Designing a nanobody against TusB

How does a protein grip a surface that is mostly helical, where backbone groups largely bond with each other and nonpolar side chains lie beside polar ones? It must cover the nonpolar atoms without crowding them, and give any polar group it buries a partner. The target here is TusB, a sulfurtransferase complex subunit from Oceanospirillaceae, and the binder is a nanobody. All structures and binding outcomes below are computed predictions, and none comes from an experiment.

Target sequence: MSNETLHILSKGPGSADLFSKCLMTLNENDHLLLIEDGVYWATKGVAEALDSIPCSVSLLKADLEARGVSNTLGNVVDDNEFVNLTANYKRSISWF

Starting nanobody: EVQLVESGGGLVQAGGSLRLSCVASGIGANLLAAAWYRQPPGNERDWVATILGDLTFYADSVKGRFTVSRDNAKNTLYLQMNSLEPEDTATYYCWDVAHNIWGQGTLVTVSS

Folding the sequences together gives this model.
């Protein structure tokens, strides 16, 4: 079983409880995509606090650059790779 | 396992200040990703502030009046609350985002 659910999280540090709920929902065949303010969760040092994430994590390049965030969690993806992610999973969940 | 203990709450007059503390203990305890929430009497829990590494974020209602900080040597998160108003009356909770752990809460009452 591969490419089950793409989880898209756009909420940042004001929604710490939402982030925690998202993490508890992730399965090994899912993918976590951080966009907009959600890229703040990739802030240096946070990855060490977040034990292990059970699936792949991607962060939208434009949103990281706009906010000056250095990625410490996963893979940086551009707009084309973002579109490919949305096309390649059985379903998507938006966390807002 | 990580445990959080808040302290510093109490009764204060409007315009006053308080500093809340949240001490983290246990294996893996740090506070690199942590937040303050508050629950006014009879209402839902509201976000107050978040600290992520060296970055801080605040709800609009407290921006400029509250300051979150962390002392790594003491594994302690602080919330400095200035210019307190009656609307700030609530139980304040520390939240460890990484471990999904809440503290027991500390009551702040602001009288007019």
């Amino acid at each position: 079983m591969s490419n089950e659910t793409l989880h898209i999280l756009s909420k940042g540090p004001g929604s710490a409880d939402l982030f925690s709920k998202c993490l508890m929902t992730l399965n090994e065949n899912d993918h976590l995509l951080l966009i907009e303010d959600g890229v703040y969760w990739a802030t240096k040092g946070v990855a060490e606090a977040l034990d292990s994430i059970p699936c792949s994590v991607s962060l939208l390049k434009a949103d990281l650059e706009a906010r000056g965030v250095s990625n410490t969690l996963g893979n940086v993806v551009d707009d084309n790779e973002f579109v490919n992610l949305t096309a390649n999973y059985k379903r998507s969940i938006s966390w807002f | 396992e990580v445990q959080l203990v808040e302290s510093g709450g109490g009764l204060v007059q409007a315009g006053g200040s308080l500093r809340l503390s949240c001490v983290a203990s246990g294996i893996g305890a740090n506070l690199l990703a942590a937040a303050w929430y508050r629950q006014p009497p009879g209402n839902e829990r509201d976000w107050v502030a978040t600290i992520l590494g060296d970055l801080t974020f605040y709800a609009d209602s407290v921006k400029g009046r509250f300051t979150v900080s962390r002392d790594n040597a003491k594994n302690t998160l602080y919330l400095q609350m200035n210019s307190l108003e009656p609307e700030d009356t609530a139980t304040y909770y520390c939240w460890d985002v990484a471990h999904n752990i809440w503290g027991q809460g500390t009551l702040v009452t602001v009288s007019s």

Residues are numbered sequentially along each chain, without an antibody numbering scheme. Every replacement is in the nanobody, whose binding loops are CDR1, CDR2 and CDR3. Each candidate is built on and compared with the baseline, the best design so far, which is initially the starting nanobody.

1. Leu32Asn, Leu55Arg and Trp95Arg together are predicted to weaken binding greatly. In the baseline, Leu32 of CDR1 only grazes the target, Leu55 of CDR2 rests on the target's Tyr40 and Thr43, and Trp95 of CDR3 lies against its Asp17. The candidate has no reliable pose. Losing nonpolar surface may matter, but no single replacement can be blamed.

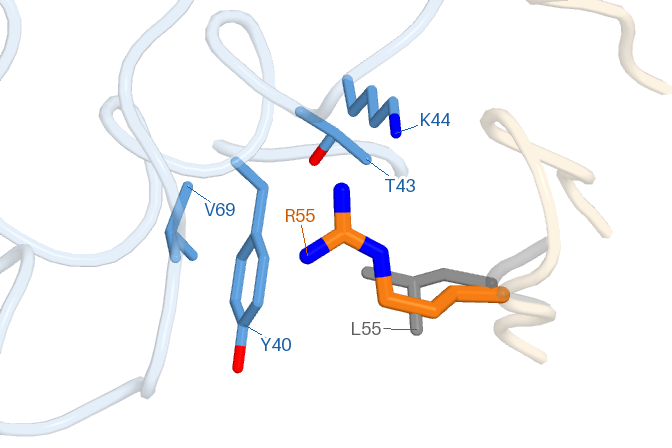
Leu55Arg overlaid on the baseline pose near Tyr40 and Thr43, with the old side chain gray, the new one orange and target residues blue. These views use one predicted model apiece and draw its polar contacts as dashes; the text follows the consensus of the predictions, so the two can differ.

2. Leu52Ile, in CDR2, comes out behind in the prediction. Both isomers touch the target's Pro13, Tyr40, Trp41 and Val46, and the binder's Leu32 even gains contact with Gly45, so the contacts do not explain the loss. Branching nearer the backbone may fit less comfortably here.

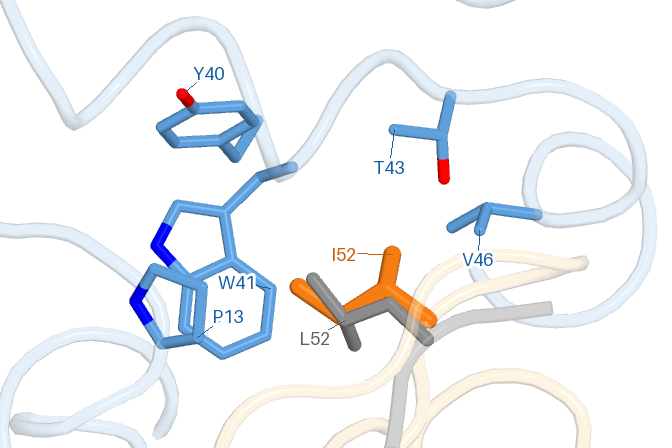
Leu52Ile among the target's Pro13, Tyr40, Trp41 and Val46.

3. Leu52Phe is predicted to weaken binding sharply. Leucine's packing among the target's Pro13, Tyr40, Trp41 and Val46 gives way to an uncertain pose. Both side chains are hydrophobic, so the ring's size or shape is the likelier problem.

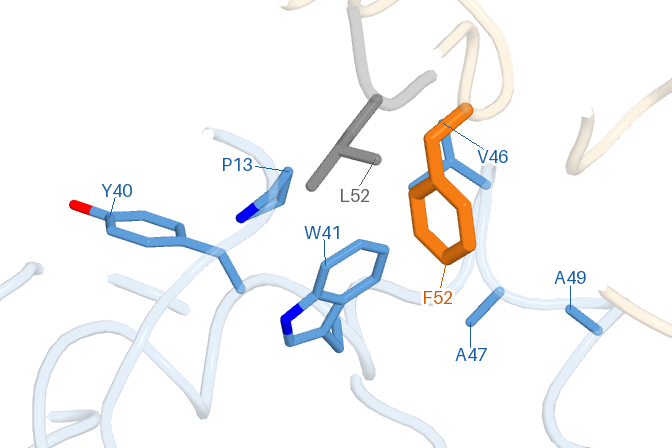
Leu52Phe with the target's Pro13, Tyr40, Trp41 and Val46.

4. With Leu55Met, Phe57Tyr and Val97Tyr, the candidate falls far behind in the prediction, and its placement is unresolved. Phe57 of CDR2 normally covers the target's Pro13 and, with Leu55, Tyr40. Val97 of CDR3 meets the target's Phe19 and Trp41, and its backbone hydrogen-bonds to Ser20. Tyrosine might crowd that spot, though the three effects cannot be separated.

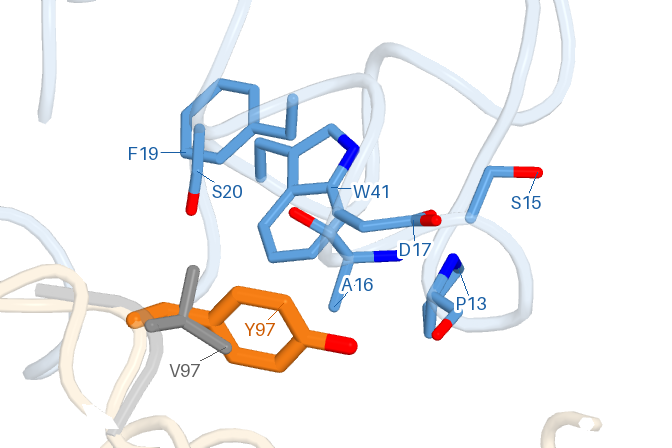
Val97Tyr overlaid on the baseline pose near the target's Phe19, Ser20 and Trp41.

5. Asn100Phe, in CDR3, is predicted to strengthen binding. Asparagine touches only the target's Ser20, whereas phenylalanine also reaches Leu23 and Met24, and the binder's Trp95 picks up Ala16. Covering this nonpolar stretch of helix with a hydrophobic side chain plausibly explains the gain. Phe100 joins the baseline.

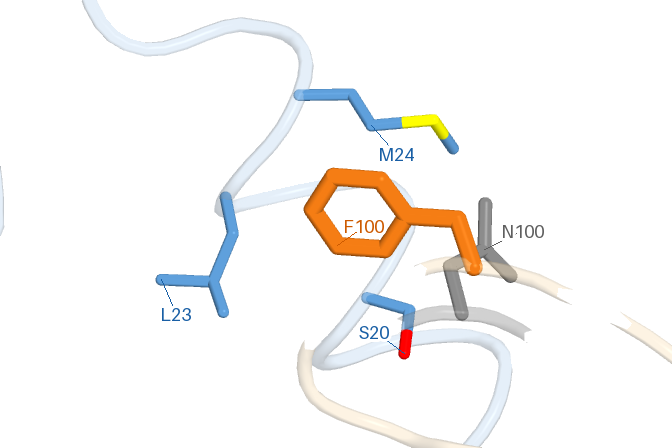
Asn100Phe beside the target's Ser20, Leu23 and Met24.

6. Combining Leu32Lys, Thr50Val and Phe100Thr is predicted to weaken binding. Lys32 keeps the target's Glu48 but loses Ala49. Val50, in CDR2, lacks the hydroxyl with which threonine bonds to the target's Pro13 backbone. Thr100 no longer reaches Leu23, and the binder's framework Trp47 also leaves Pro13. Any of these losses could contribute.

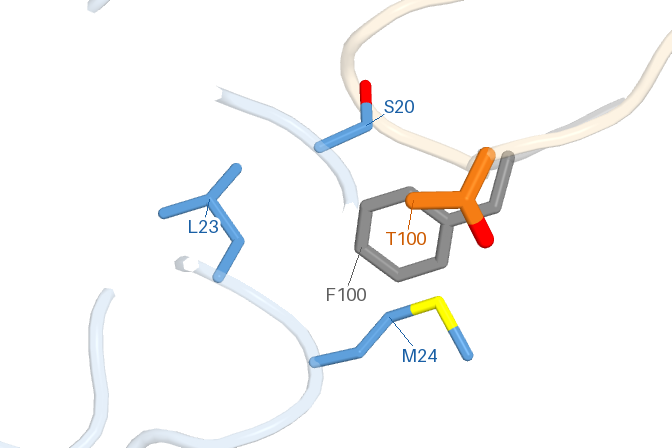
Phe100Thr beside the target's Ser20, Leu23 and Met24.

7. Phe57Lys comes out far behind in the prediction. Phenylalanine lies against the target's Pro13 and Tyr40, while the lysine candidate finds no dependable pose. A flexible, charged chain is probably a poor substitute for a flat face against those rings.

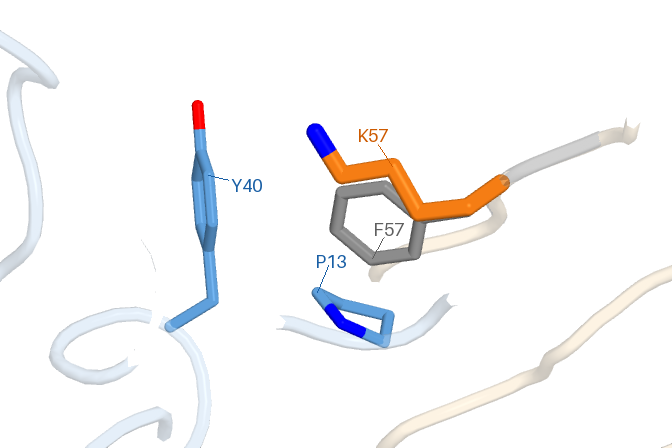
Phe57Lys overlaid on the baseline pose near the target's Pro13 and Tyr40.

8. Ala33Ile with Trp95Tyr comes out ahead in the prediction. In CDR1, alanine barely reaches the target's Val46 and Ala49, while isoleucine packs against both, plus Trp41 and Leu50. Tyr95 keeps tryptophan's contacts with the target's Asp17 and Ser20, including a hydrogen bond to Ser20, and the Ala16 contact passes to the binder's Val97. Fuller packing at 33 or a smaller ring at 95 could be responsible. Both are carried forward.

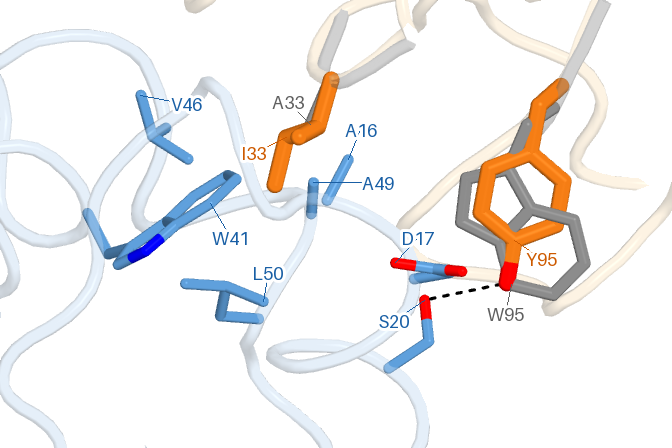
Trp95Tyr and Ala33Ile with the target's Asp17, Ser20, Trp41, Val46, Ala49 and Leu50.

9. For Leu52Tyr, predicted binding weakens greatly. Tyrosine retains the target's Trp41 and Val46, adds Pro13 and Thr43, and exchanges packing on Tyr40 for a hydrogen bond to its backbone. These contacts alone do not explain the loss. Together with the isoleucine and phenylalanine results, it suggests a site particular about leucine's shape.

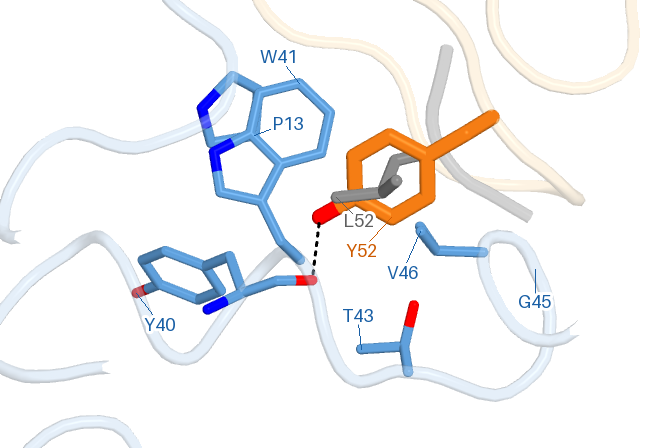
Leu52Tyr among the target's Pro13, Tyr40, Trp41, Thr43 and Val46.

10. Ile33Thr, Tyr95Trp and Phe100Lys put the candidate far behind in the prediction, with no trustworthy pose. Polar groups replace the binder's hydrophobic cover near the target's Val46 and Met24. That seems a likelier cause than Trp95, which earlier baselines accommodate, but nothing is isolated.

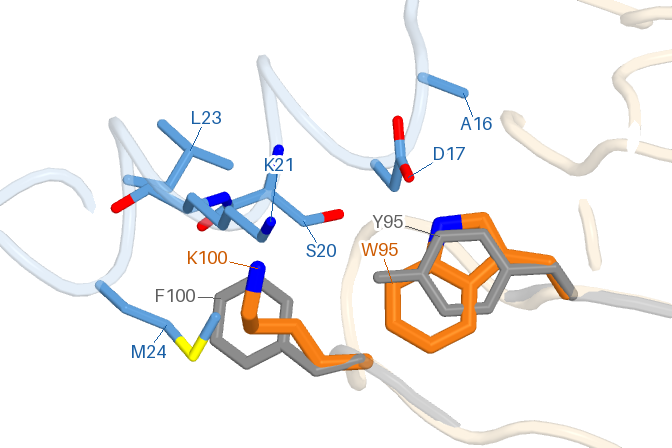
Phe100Lys and Tyr95Trp overlaid on the baseline pose near the target's Asp17, Ser20, Leu23 and Met24.

11. Ile33Phe plus Phe100Leu is predicted to weaken binding substantially. Despite being larger, Phe33 keeps only the target's Val46 and Ala49, losing Trp41 and Leu50. Leu100 gives up Leu23, while the binder's Tyr95 gains Ala16. The ring at 33 may be unable to settle where isoleucine does, though this pair alone cannot establish that.

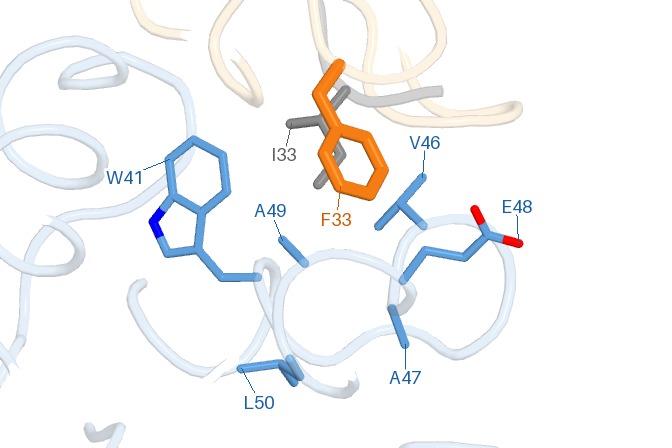
Ile33Phe near the target's Trp41, Val46, Ala49 and Leu50.

12. Phe57Leu leaves the design far behind in the prediction. Leucine still touches the target's Pro13 but misses Tyr40. Nearby, the binder's Leu52 also loses Tyr40, and Leu55 loses Thr43. Hydrophobicity alone appears insufficient, and the aromatic ring may help seat the whole CDR2 loop.

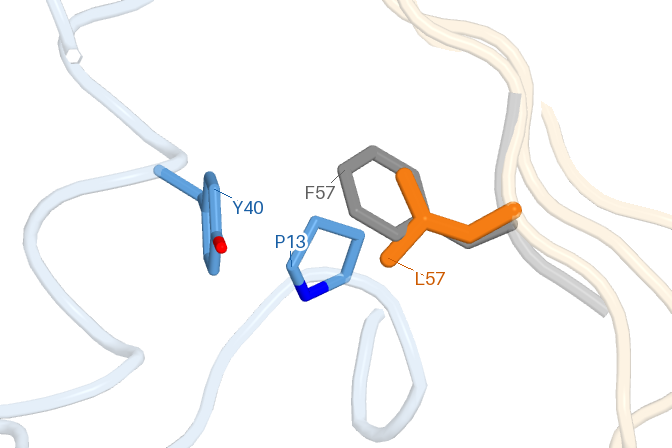
Phe57Leu beside the target's Pro13 and Tyr40.

13. Ile33Leu, Thr50Glu and Phe57Ser are jointly predicted to weaken binding severely, and no pose can be assigned with confidence. The candidate reshapes the side chain facing the target's Val46, puts a charge where threonine bonds to the Pro13 backbone, and removes the ring against Tyr40. Given the other results at 57, losing that ring might suffice.

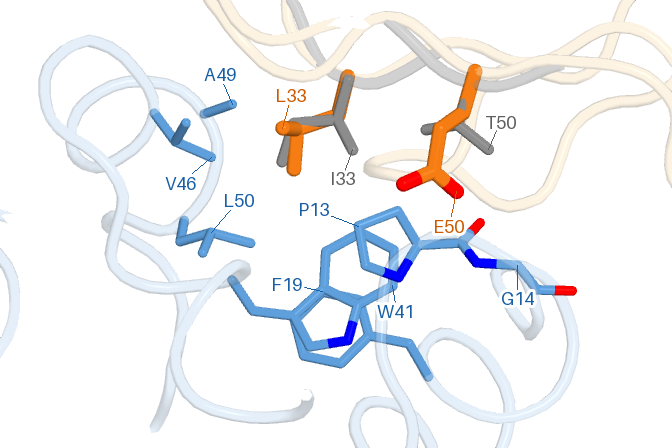
Ile33Leu and Thr50Glu overlaid on the baseline pose near the target's Pro13, Trp41 and Val46.

14. Ile33Ala with Phe100Met leaves predicted binding about the same, so the baseline stands. Ala33 only brushes the target's Val46 and Ala49, and Met100 keeps Ser20 and Met24 without Leu23. The Ala16 contact shifts from the binder's Val97 to Tyr95. Unless the replacements offset each other, isoleucine's extra packing matters less than it appears, which cautions against crediting it for candidate 8.

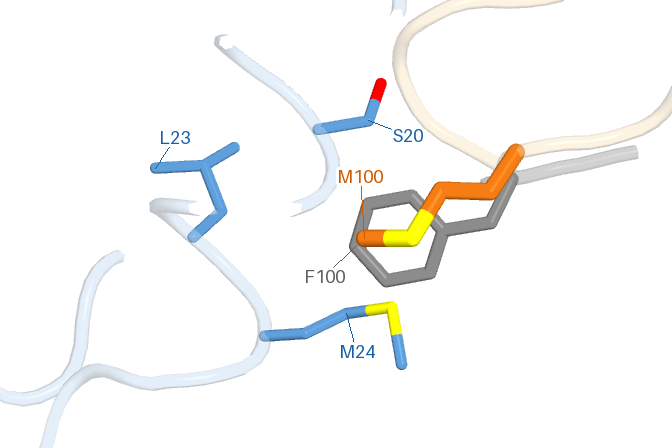
Phe100Met beside the target's Ser20, Leu23 and Met24.

15. Asp54Glu, Val97Ile and His99Arg together are predicted to strengthen binding. Positions 54 in CDR2 and 99 in CDR3 make no steady target contact before or after. Ile97 keeps valine's packing on the target's Ala16 and Phe19 and its backbone bond to Ser20, and adds Trp41. Elsewhere, the binder's Tyr95 gains Ala16, Ile33 loses Trp41 and Leu52 loses Tyr40. A snugger fit at 97 is plausible, but indirect effects of the other two remain possible. All three enter the baseline.

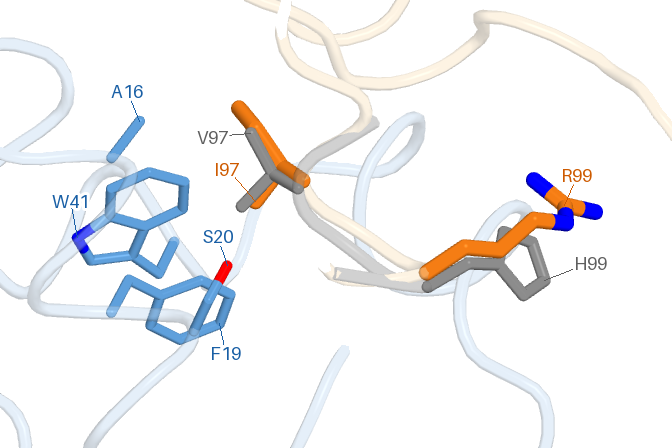
Val97Ile and His99Arg, with the target's Ala16, Phe19, Ser20 and Trp41.

16. Gly53Leu with Ile97Trp comes out far behind in the prediction and yields no reliable pose. Gly53 of CDR2 just skims the target's Gly45, and Ile97 sits among its Ala16, Phe19 and Trp41. Added bulk could obstruct either place, and losing glycine could also strain the loop.

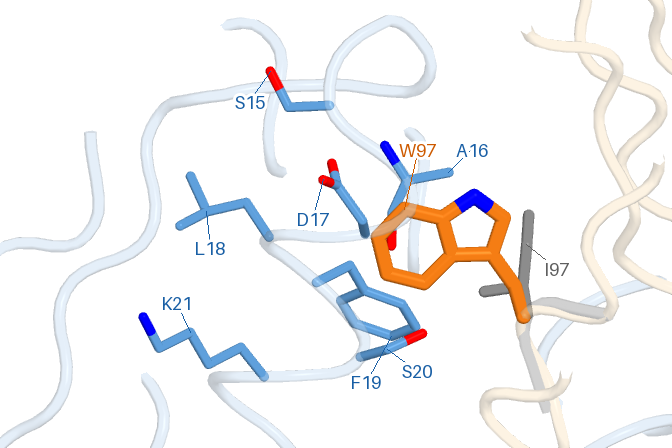
Ile97Trp overlaid on the baseline pose near the target's Ala16, Phe19 and Ser20.

17. Phe100Leu makes little difference to predicted binding, and Phe100 stays. Leucine keeps the target's Ser20 and Met24 but not Leu23, so that contact appears dispensable. This also points to Phe33 as the main liability in candidate 11, although the baseline has since changed.

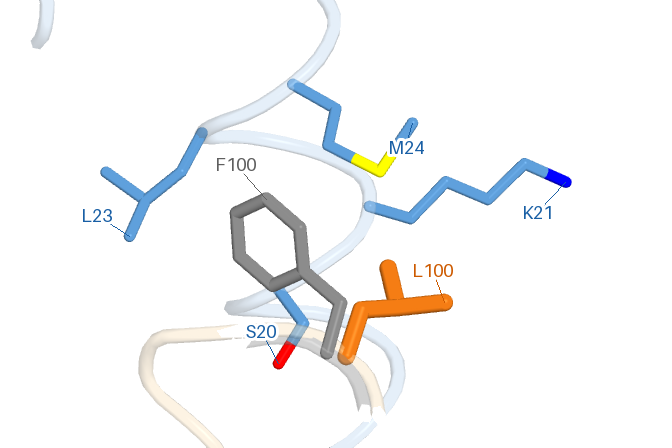
Phe100Leu beside the target's Ser20, Leu23 and Met24.

The best design overall is candidate 15, which carries Ala33Ile, Asp54Glu, Trp95Tyr, Val97Ile, His99Arg and Asn100Phe. It comes out far ahead of the starting nanobody in the prediction, with a confidently modelled interface.

Final nanobody: EVQLVESGGGLVQAGGSLRLSCVASGIGANLLIAAWYRQPPGNERDWVATILGELTFYADSVKGRFTVSRDNAKNTLYLQMNSLEPEDTATYYCYDIARFIWGQGTLVTVSS

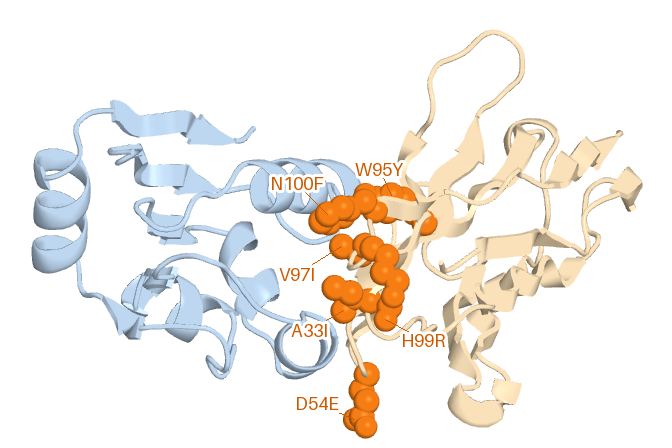
The final complex, with the target pale blue, the binder pale orange and side chains that differ from the start as orange spheres.

Around the target's Pro13, Tyr40, Trp41 and Val46, the predictions favor leucine at binder position 52 and phenylalanine at 57. The binder's Thr50 and Trp47 hydrogen-bond to the Pro13 backbone, and its framework Tyr37 bonds to Asp17 and the Ala16 backbone. These polar anchors persist in the best design, though none is tested alone.

Along the target helix from Ala16 to Met24, the predictions favor a sizeable hydrophobic side chain at binder position 100, where leucine does about as well as phenylalanine. The favored combination also has tyrosine at 95, bonding to the target's Ser20, and isoleucine at 97, against Phe19 and Trp41. Facing Val46 and Ala49, binder position 33 appears to accept alanine or isoleucine.

The predictions argue most clearly against isoleucine or an aromatic ring at 52, and against lysine or leucine at 57. Evidence from combined replacements also discourages large rings at 33 and 97, and polar or charged groups in place of hydrophobic contacts.